A proline in a loop of CcdB, a bacterial toxin that poisons DNA gyrase, sits at the heart of this nanobody's site.

The target sequence: MSQFDVHRNNGAHRQTNPFVVVIQSRRFDGARSRVVIPMVDKRANPPIDPQLNPSFEIDGIPVVLHPLQTVSMRADQLGRKVCSLADDSDRIIAAIDLLISSAWG

The starting nanobody: EVQLVESGGGVVQPGGSLRLSCAASGSNIRLPVAYWYRQAAGIERELIATIMPNGNKFYVDSVKGRFTISRDNSENTMYLQMNSLRAEDTGLYYCAAYIERYGDVYGYWGQGTLVTVSS

Here is the predicted structure of the unmutated complex.
């Protein structure tokens, strides 16, 4: 389970957040847990801010990133890997920067 | 129960100004990020302004320089100051926010307030 891998969410809130994306750096791959961002099913009608909530299609399901609910999950709460968003990582990193780095400025 | 309630819509002439308000009600709530959207007839709802937790603001090009989003954290209220209004600004204006309660964050919508720009 590498950085920007998308897994099924077998943990809390899985009905509205069917997937999570791993954002934890490969330097910490030995940890029992992974820092992930949930992905919200668009059918739940979340407000979409293109900078904070970039859109993706995962396994045929339209979703948006939910960085405000970023959590650490145990590896046994991660379902199967569905895909990787490494090619779209700039959008994910930009959303994280809005919450973490931009708050400094 | 958490609610967002807009107010301040109305009829205004081109070139005029309006200030919209959006009040969040509920106990033990925080609004880390808040938004204004608008929807003209027959068009998909459009995000037009964002205010981030650090106070950073973002606007779509069609309103940049004319509209200003702001908020009063002490009252959980946000505002949209709309200046130099044009006919194409006519529509329903919605506030939206992600609201934190007890460690969970959910998205909420207001009911909408109508803005009509006509001579």

Numbering runs sequentially along each chain, not by an antibody scheme. The proline, target P47, is enclosed by the binder's Y35, A96, Y98 and W109. Structures and outcomes alike are computed, with nothing measured in a lab. Each variant is built on, and compared with, the current lead.

Problem: What do M52F and F58R, both in CDR2, do to the starting nanobody?

Solution: The variant ranks lower and is dropped. M52 rests against target L98 and F58 grazes target Q51, but the variant has no reliable pose to show what replaces these contacts.

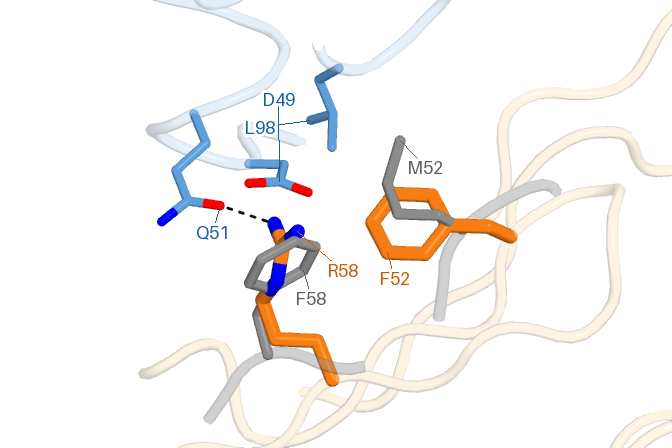
F58R and M52F near target D49, Q51 and L98, with old side chains gray, new ones orange and target residues blue. In every panel, a dashed line is a polar contact in that particular model; the text goes by what most predictions agree on, which may be fewer bonds.

Problem: How about V33W and Y35K in CDR1, with G107I in CDR3?

Solution: This is a far poorer predicted binder, with no dependable placement. Lysine removes the ring lying against target P47 and D49, while the other changes add bulk where contact is light and space may be limited.

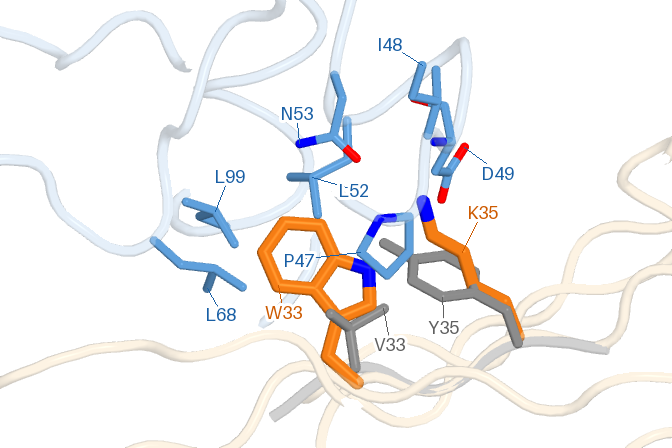
V33W and Y35K, laid onto the earlier pose, near target P47, D49, L52 and L68.

Problem: What if F58R is paired with D104N in CDR3?

Solution: The pair ranks higher and becomes the current lead. Unlike phenylalanine, the long, polar R58 both lies against target Q51 and hydrogen-bonds to it, while N104 keeps aspartate's hydrogen bond to target H13. The new bond plausibly helps, though the first variant shows that F58R guarantees no gain.

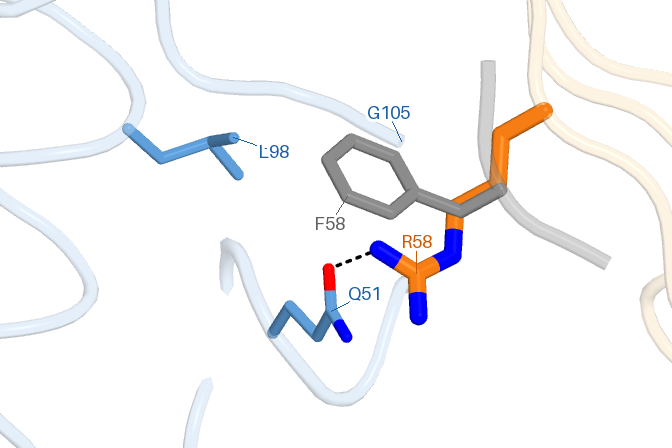
F58R beside target Q51, L98 and G105.

Problem: How does CDR3 respond to A96G and G103I?

Solution: The ranking falls sharply, and the pose becomes uncertain. A96G deletes a methyl group touching target P47. G103 bonds to target Q69 through its backbone, perhaps in a shape that isoleucine adopts less easily.

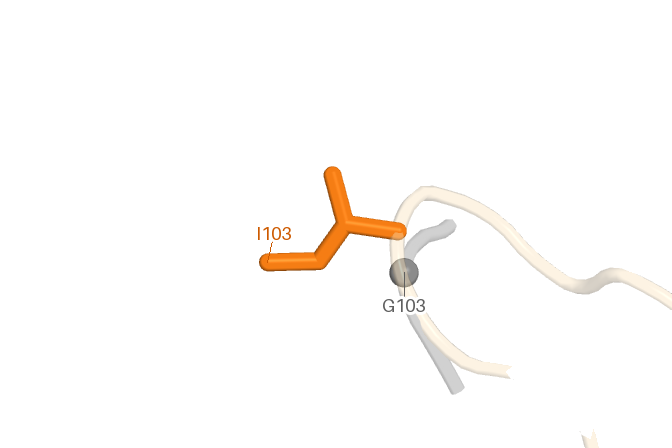
G103I, with no target residue close enough to draw.

Problem: And G103I alongside Y106S in CDR3 and T50I in CDR2?

Solution: This variant ranks far lower and cannot be placed reliably. Besides replacing the glycine, it removes Y106's ring, which touches and hydrogen-bonds to target H13. T50 only brushes target D49, but any of the changes could contribute.

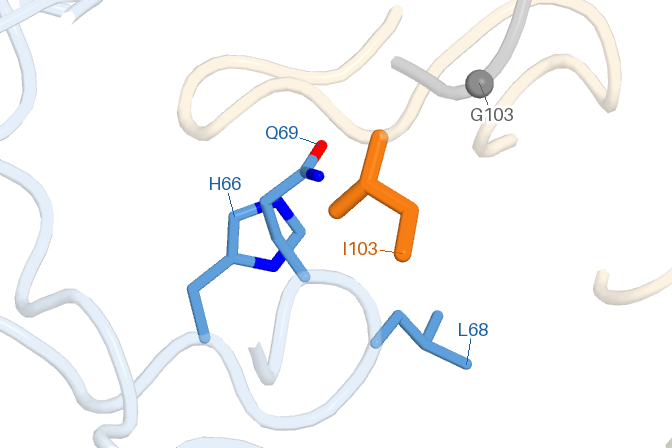
G103I, laid onto the earlier pose, near target H66, L68 and Q69.

Problem: What happens with Y98A and N104Y in CDR3?

Solution: Predicted binding is much poorer, with no trustworthy pose. Y98 spans target P47, H66 and L68 and hydrogen-bonds to the proline's backbone, a reach alanine lacks. N104Y may also disturb the bond to target H13.

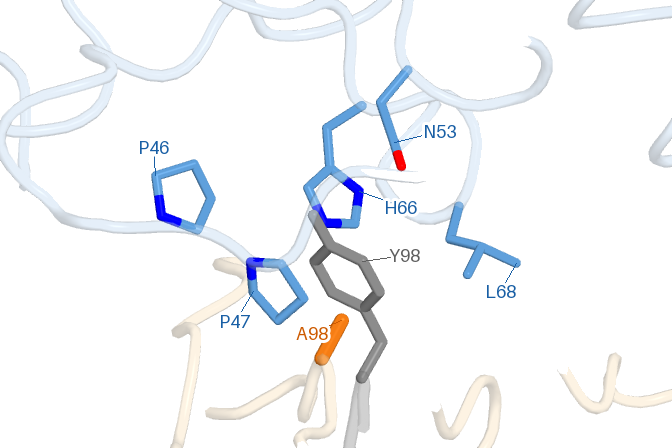
Y98A among target P47, H66 and L68.

Problem: Where do R58P in CDR2 and V105T in CDR3 leave the design?

Solution: Far below the current lead, and without a settled pose. Proline cannot reproduce arginine's bond to target Q51. V105 makes backbone hydrogen bonds to target H66 and Q69 and nestles against target H66 and L68, where threonine's hydroxyl may be unwelcome.

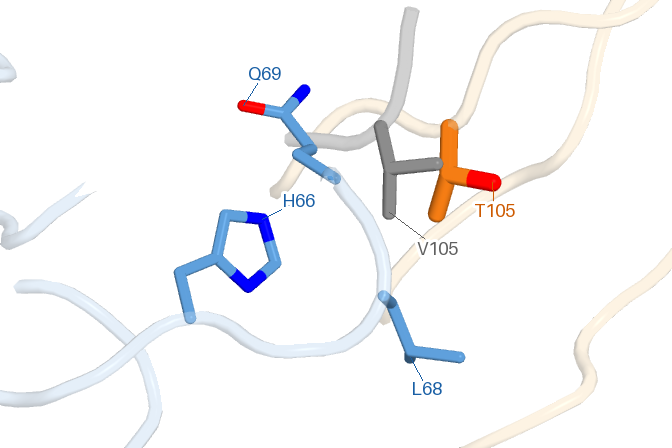
V105T beside target H66, L68 and Q69.

Problem: What about R58K with Y98W?

Solution: It ranks lower. K58 keeps the hydrogen bond to target Q51 but loses arginine's packing. W98 retains tyrosine's contacts and adds target P46, while binder V33 settles against target L52, so the contacts do not readily explain the drop.

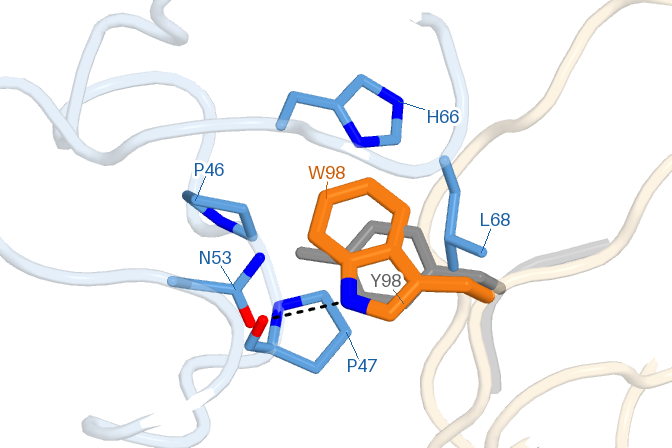
Y98W among target P46, P47, H66 and L68.

Problem: How do N54L and N56Y in CDR2 fare with V105Y?

Solution: They make a much poorer predicted binder whose position is unclear. In the current lead, N54 leans on target W104 and N56 skims it. Tyrosine may be too large for valine's place beside target H66 and L68, though its effect is not isolated.

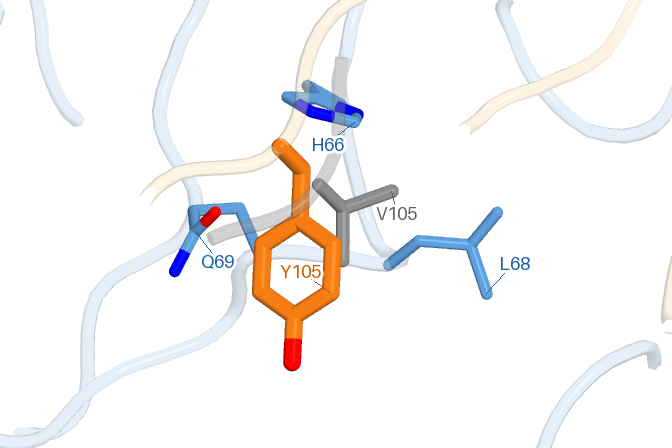
V105Y, laid onto the earlier pose, near target H66, L68 and Q69.

Problem: What comes of combining M52F, R58N and Y98W?

Solution: The variant ranks far lower. The changes affect contacts with target W104, Q51 and the P47 patch, respectively. Asparagine may be too short to stand in for arginine, but no reliable pose is available to check.

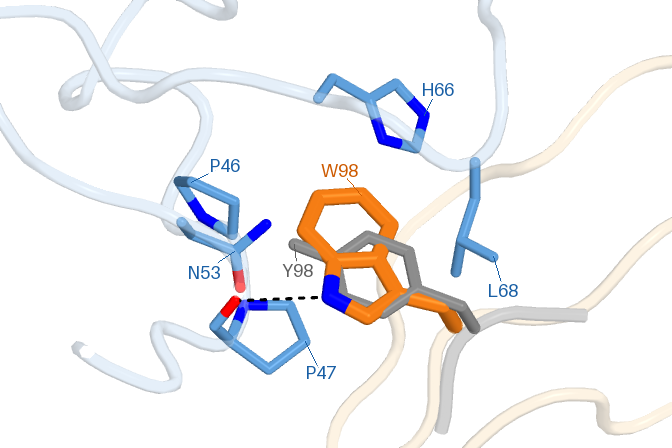
Y98W near target P46, P47, N53, H66 and L68.

Problem: What if Y35K joins M52L and N54L?

Solution: Predicted binding drops steeply, leaving no dependable pose. Both leucines replace residues touching target W104. As before, lysine removes a flat ring from target P47, a plausible cost because aromatic rings pack well against proline.

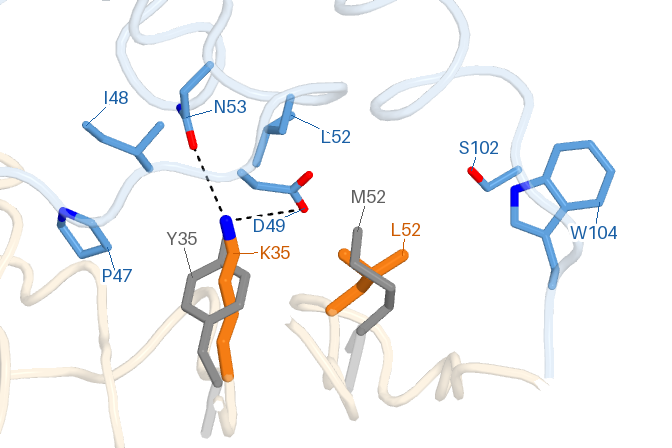
Y35K and M52L near target P47, D49 and W104.

Problem: What do N104L and Y106E do in CDR3?

Solution: The result is a poorer predicted binder. Both hydrogen bonds to target H13 disappear: L104 merely touches it, and E106 has no lasting contact. Gains elsewhere, binder V33 against target L52 and binder N54 bonding to the backbone of target S102, apparently do not compensate.

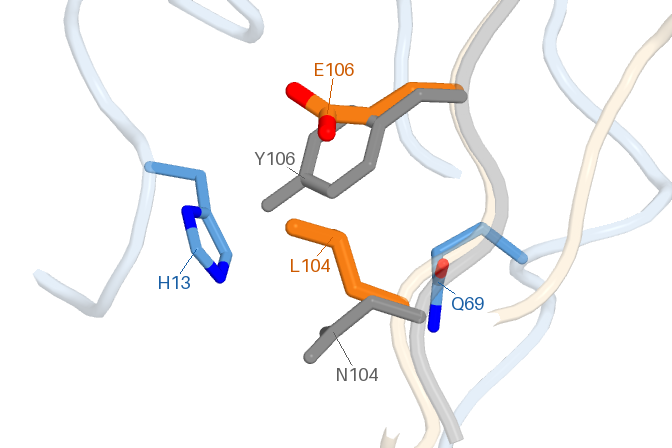
N104L and Y106E beside target H13 and Q69.

Problem: How about the neighbouring changes N104K and V105S?

Solution: This pair ranks far lower, and its pose is unresolved. Serine offers less nonpolar surface than valine to target H66 and L68, and lysine may not preserve the bond to target H13.

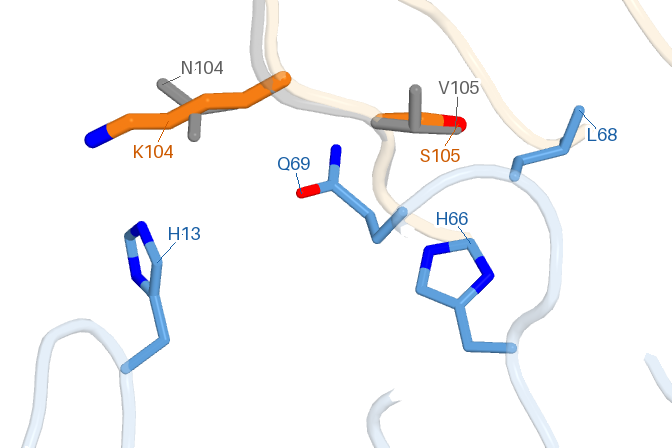
V105S and N104K near target H13, H66, L68 and Q69.

Problem: What follows from M52F, N54H and K57T, all in CDR2?

Solution: The variant is a better predicted binder, and all three changes carry forward. Positions 52 and 54 lose steady contact with target W104, and 57 has no steady target contact before or after. Binder Y35, however, gains a hydrogen bond to target D49, suggesting an indirect benefit.

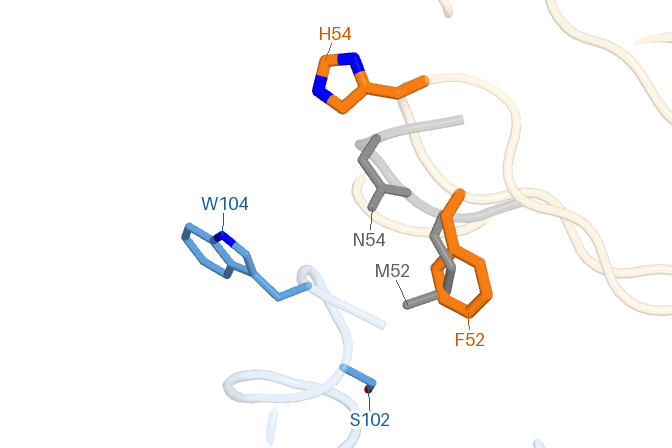
N54H and M52F near target S102 and W104.

Problem: How does the current lead take Y35R, A96Y and G107W?

Solution: Its ranking plunges, and no clear pose emerges. All three positions border target P47, with G107 only just reaching it. Two large rings could crowd the proline, while arginine gives up Y35's ring and the hydroxyl available to target D49.

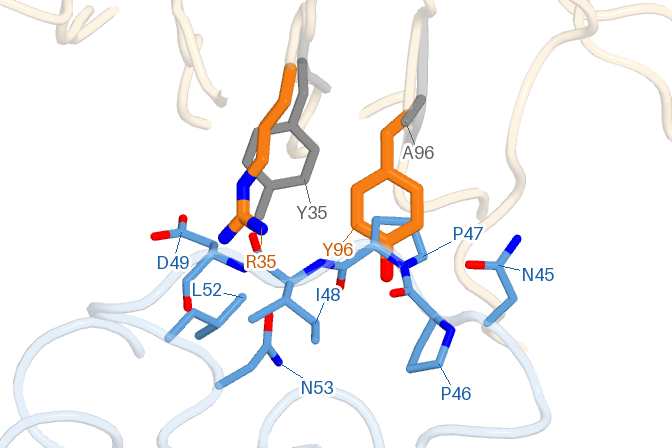
Y35R and A96Y, laid onto the earlier pose, around target P46, P47 and D49.

Problem: What is the effect of R58T with V105M?

Solution: The variant ranks far lower, with its placement in doubt. Threonine probably falls short of target Q51, and long, flexible methionine may fit target H66 and L68 less neatly than valine.

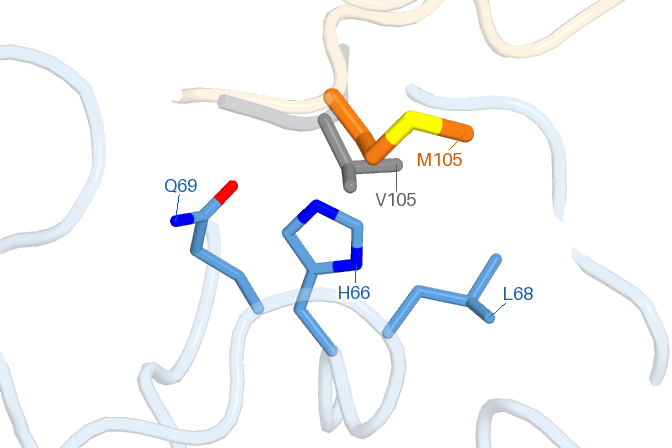
V105M beside target H66, L68 and Q69.

Problem: What does A34M in CDR1 do alone?

Solution: It ranks higher and is kept. Neither alanine nor methionine makes steady contact with CcdB, so contacts do not explain the gain. Methionine might improve the nanobody's internal packing next to Y35.

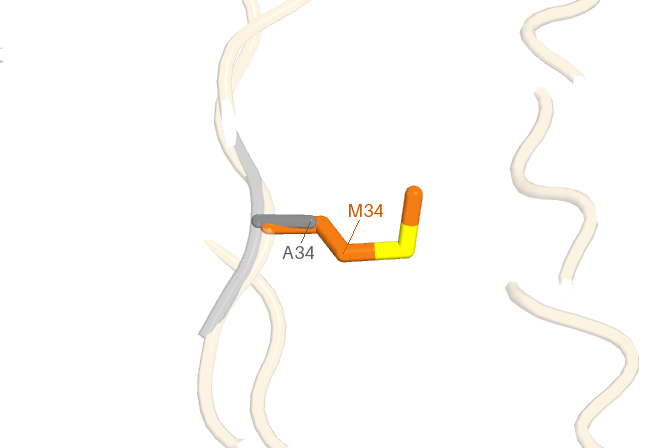
A34M, with no target residue near enough to draw.

The best design overall carries A34M, M52F, N54H, K57T, F58R and D104N. It ranks far higher than the start, and its predicted interface is moderately confident.

Its sequence: EVQLVESGGGVVQPGGSLRLSCAASGSNIRLPVMYWYRQAAGIERELIATIFPHGNTRYVDSVKGRFTISRDNSENTMYLQMNSLRAEDTGLYYCAAYIERYGNVYGYWGQGTLVTVSS

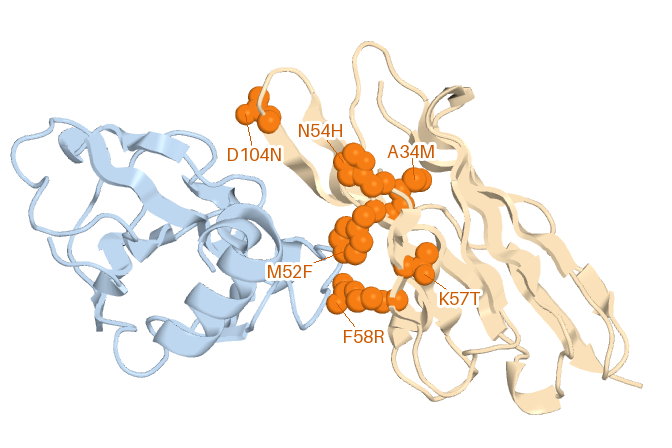
The final complex, with the target pale blue, the binder pale orange and side chains that differ from the start as orange spheres.

The predictions favor an aromatic cradle around target P47, built from binder Y35, Y37, Y98 and W109, with a small alanine at 96. The last three aromatics also hydrogen-bond to that target loop's backbone. In CDR3, they favor glycine at 103 and compact, nonpolar valine at 105: both bond to target Q69 through their backbones, and the valine also meets target H66 and L68.

At the polar edges, the predictions prefer arginine at binder position 58, which in the final model bonds to target Q51 and forms a salt bridge with target D49, and tyrosine at 106 to bond with target H13. Most changes come in groups, so individual blame is uncertain. Still, the rankings argue against positive charge at binder position 35, extra bulk around the target's proline, loss of the hydrogen bonding to target H13, and replacement of the binder's R58, Y98, G103 or V105.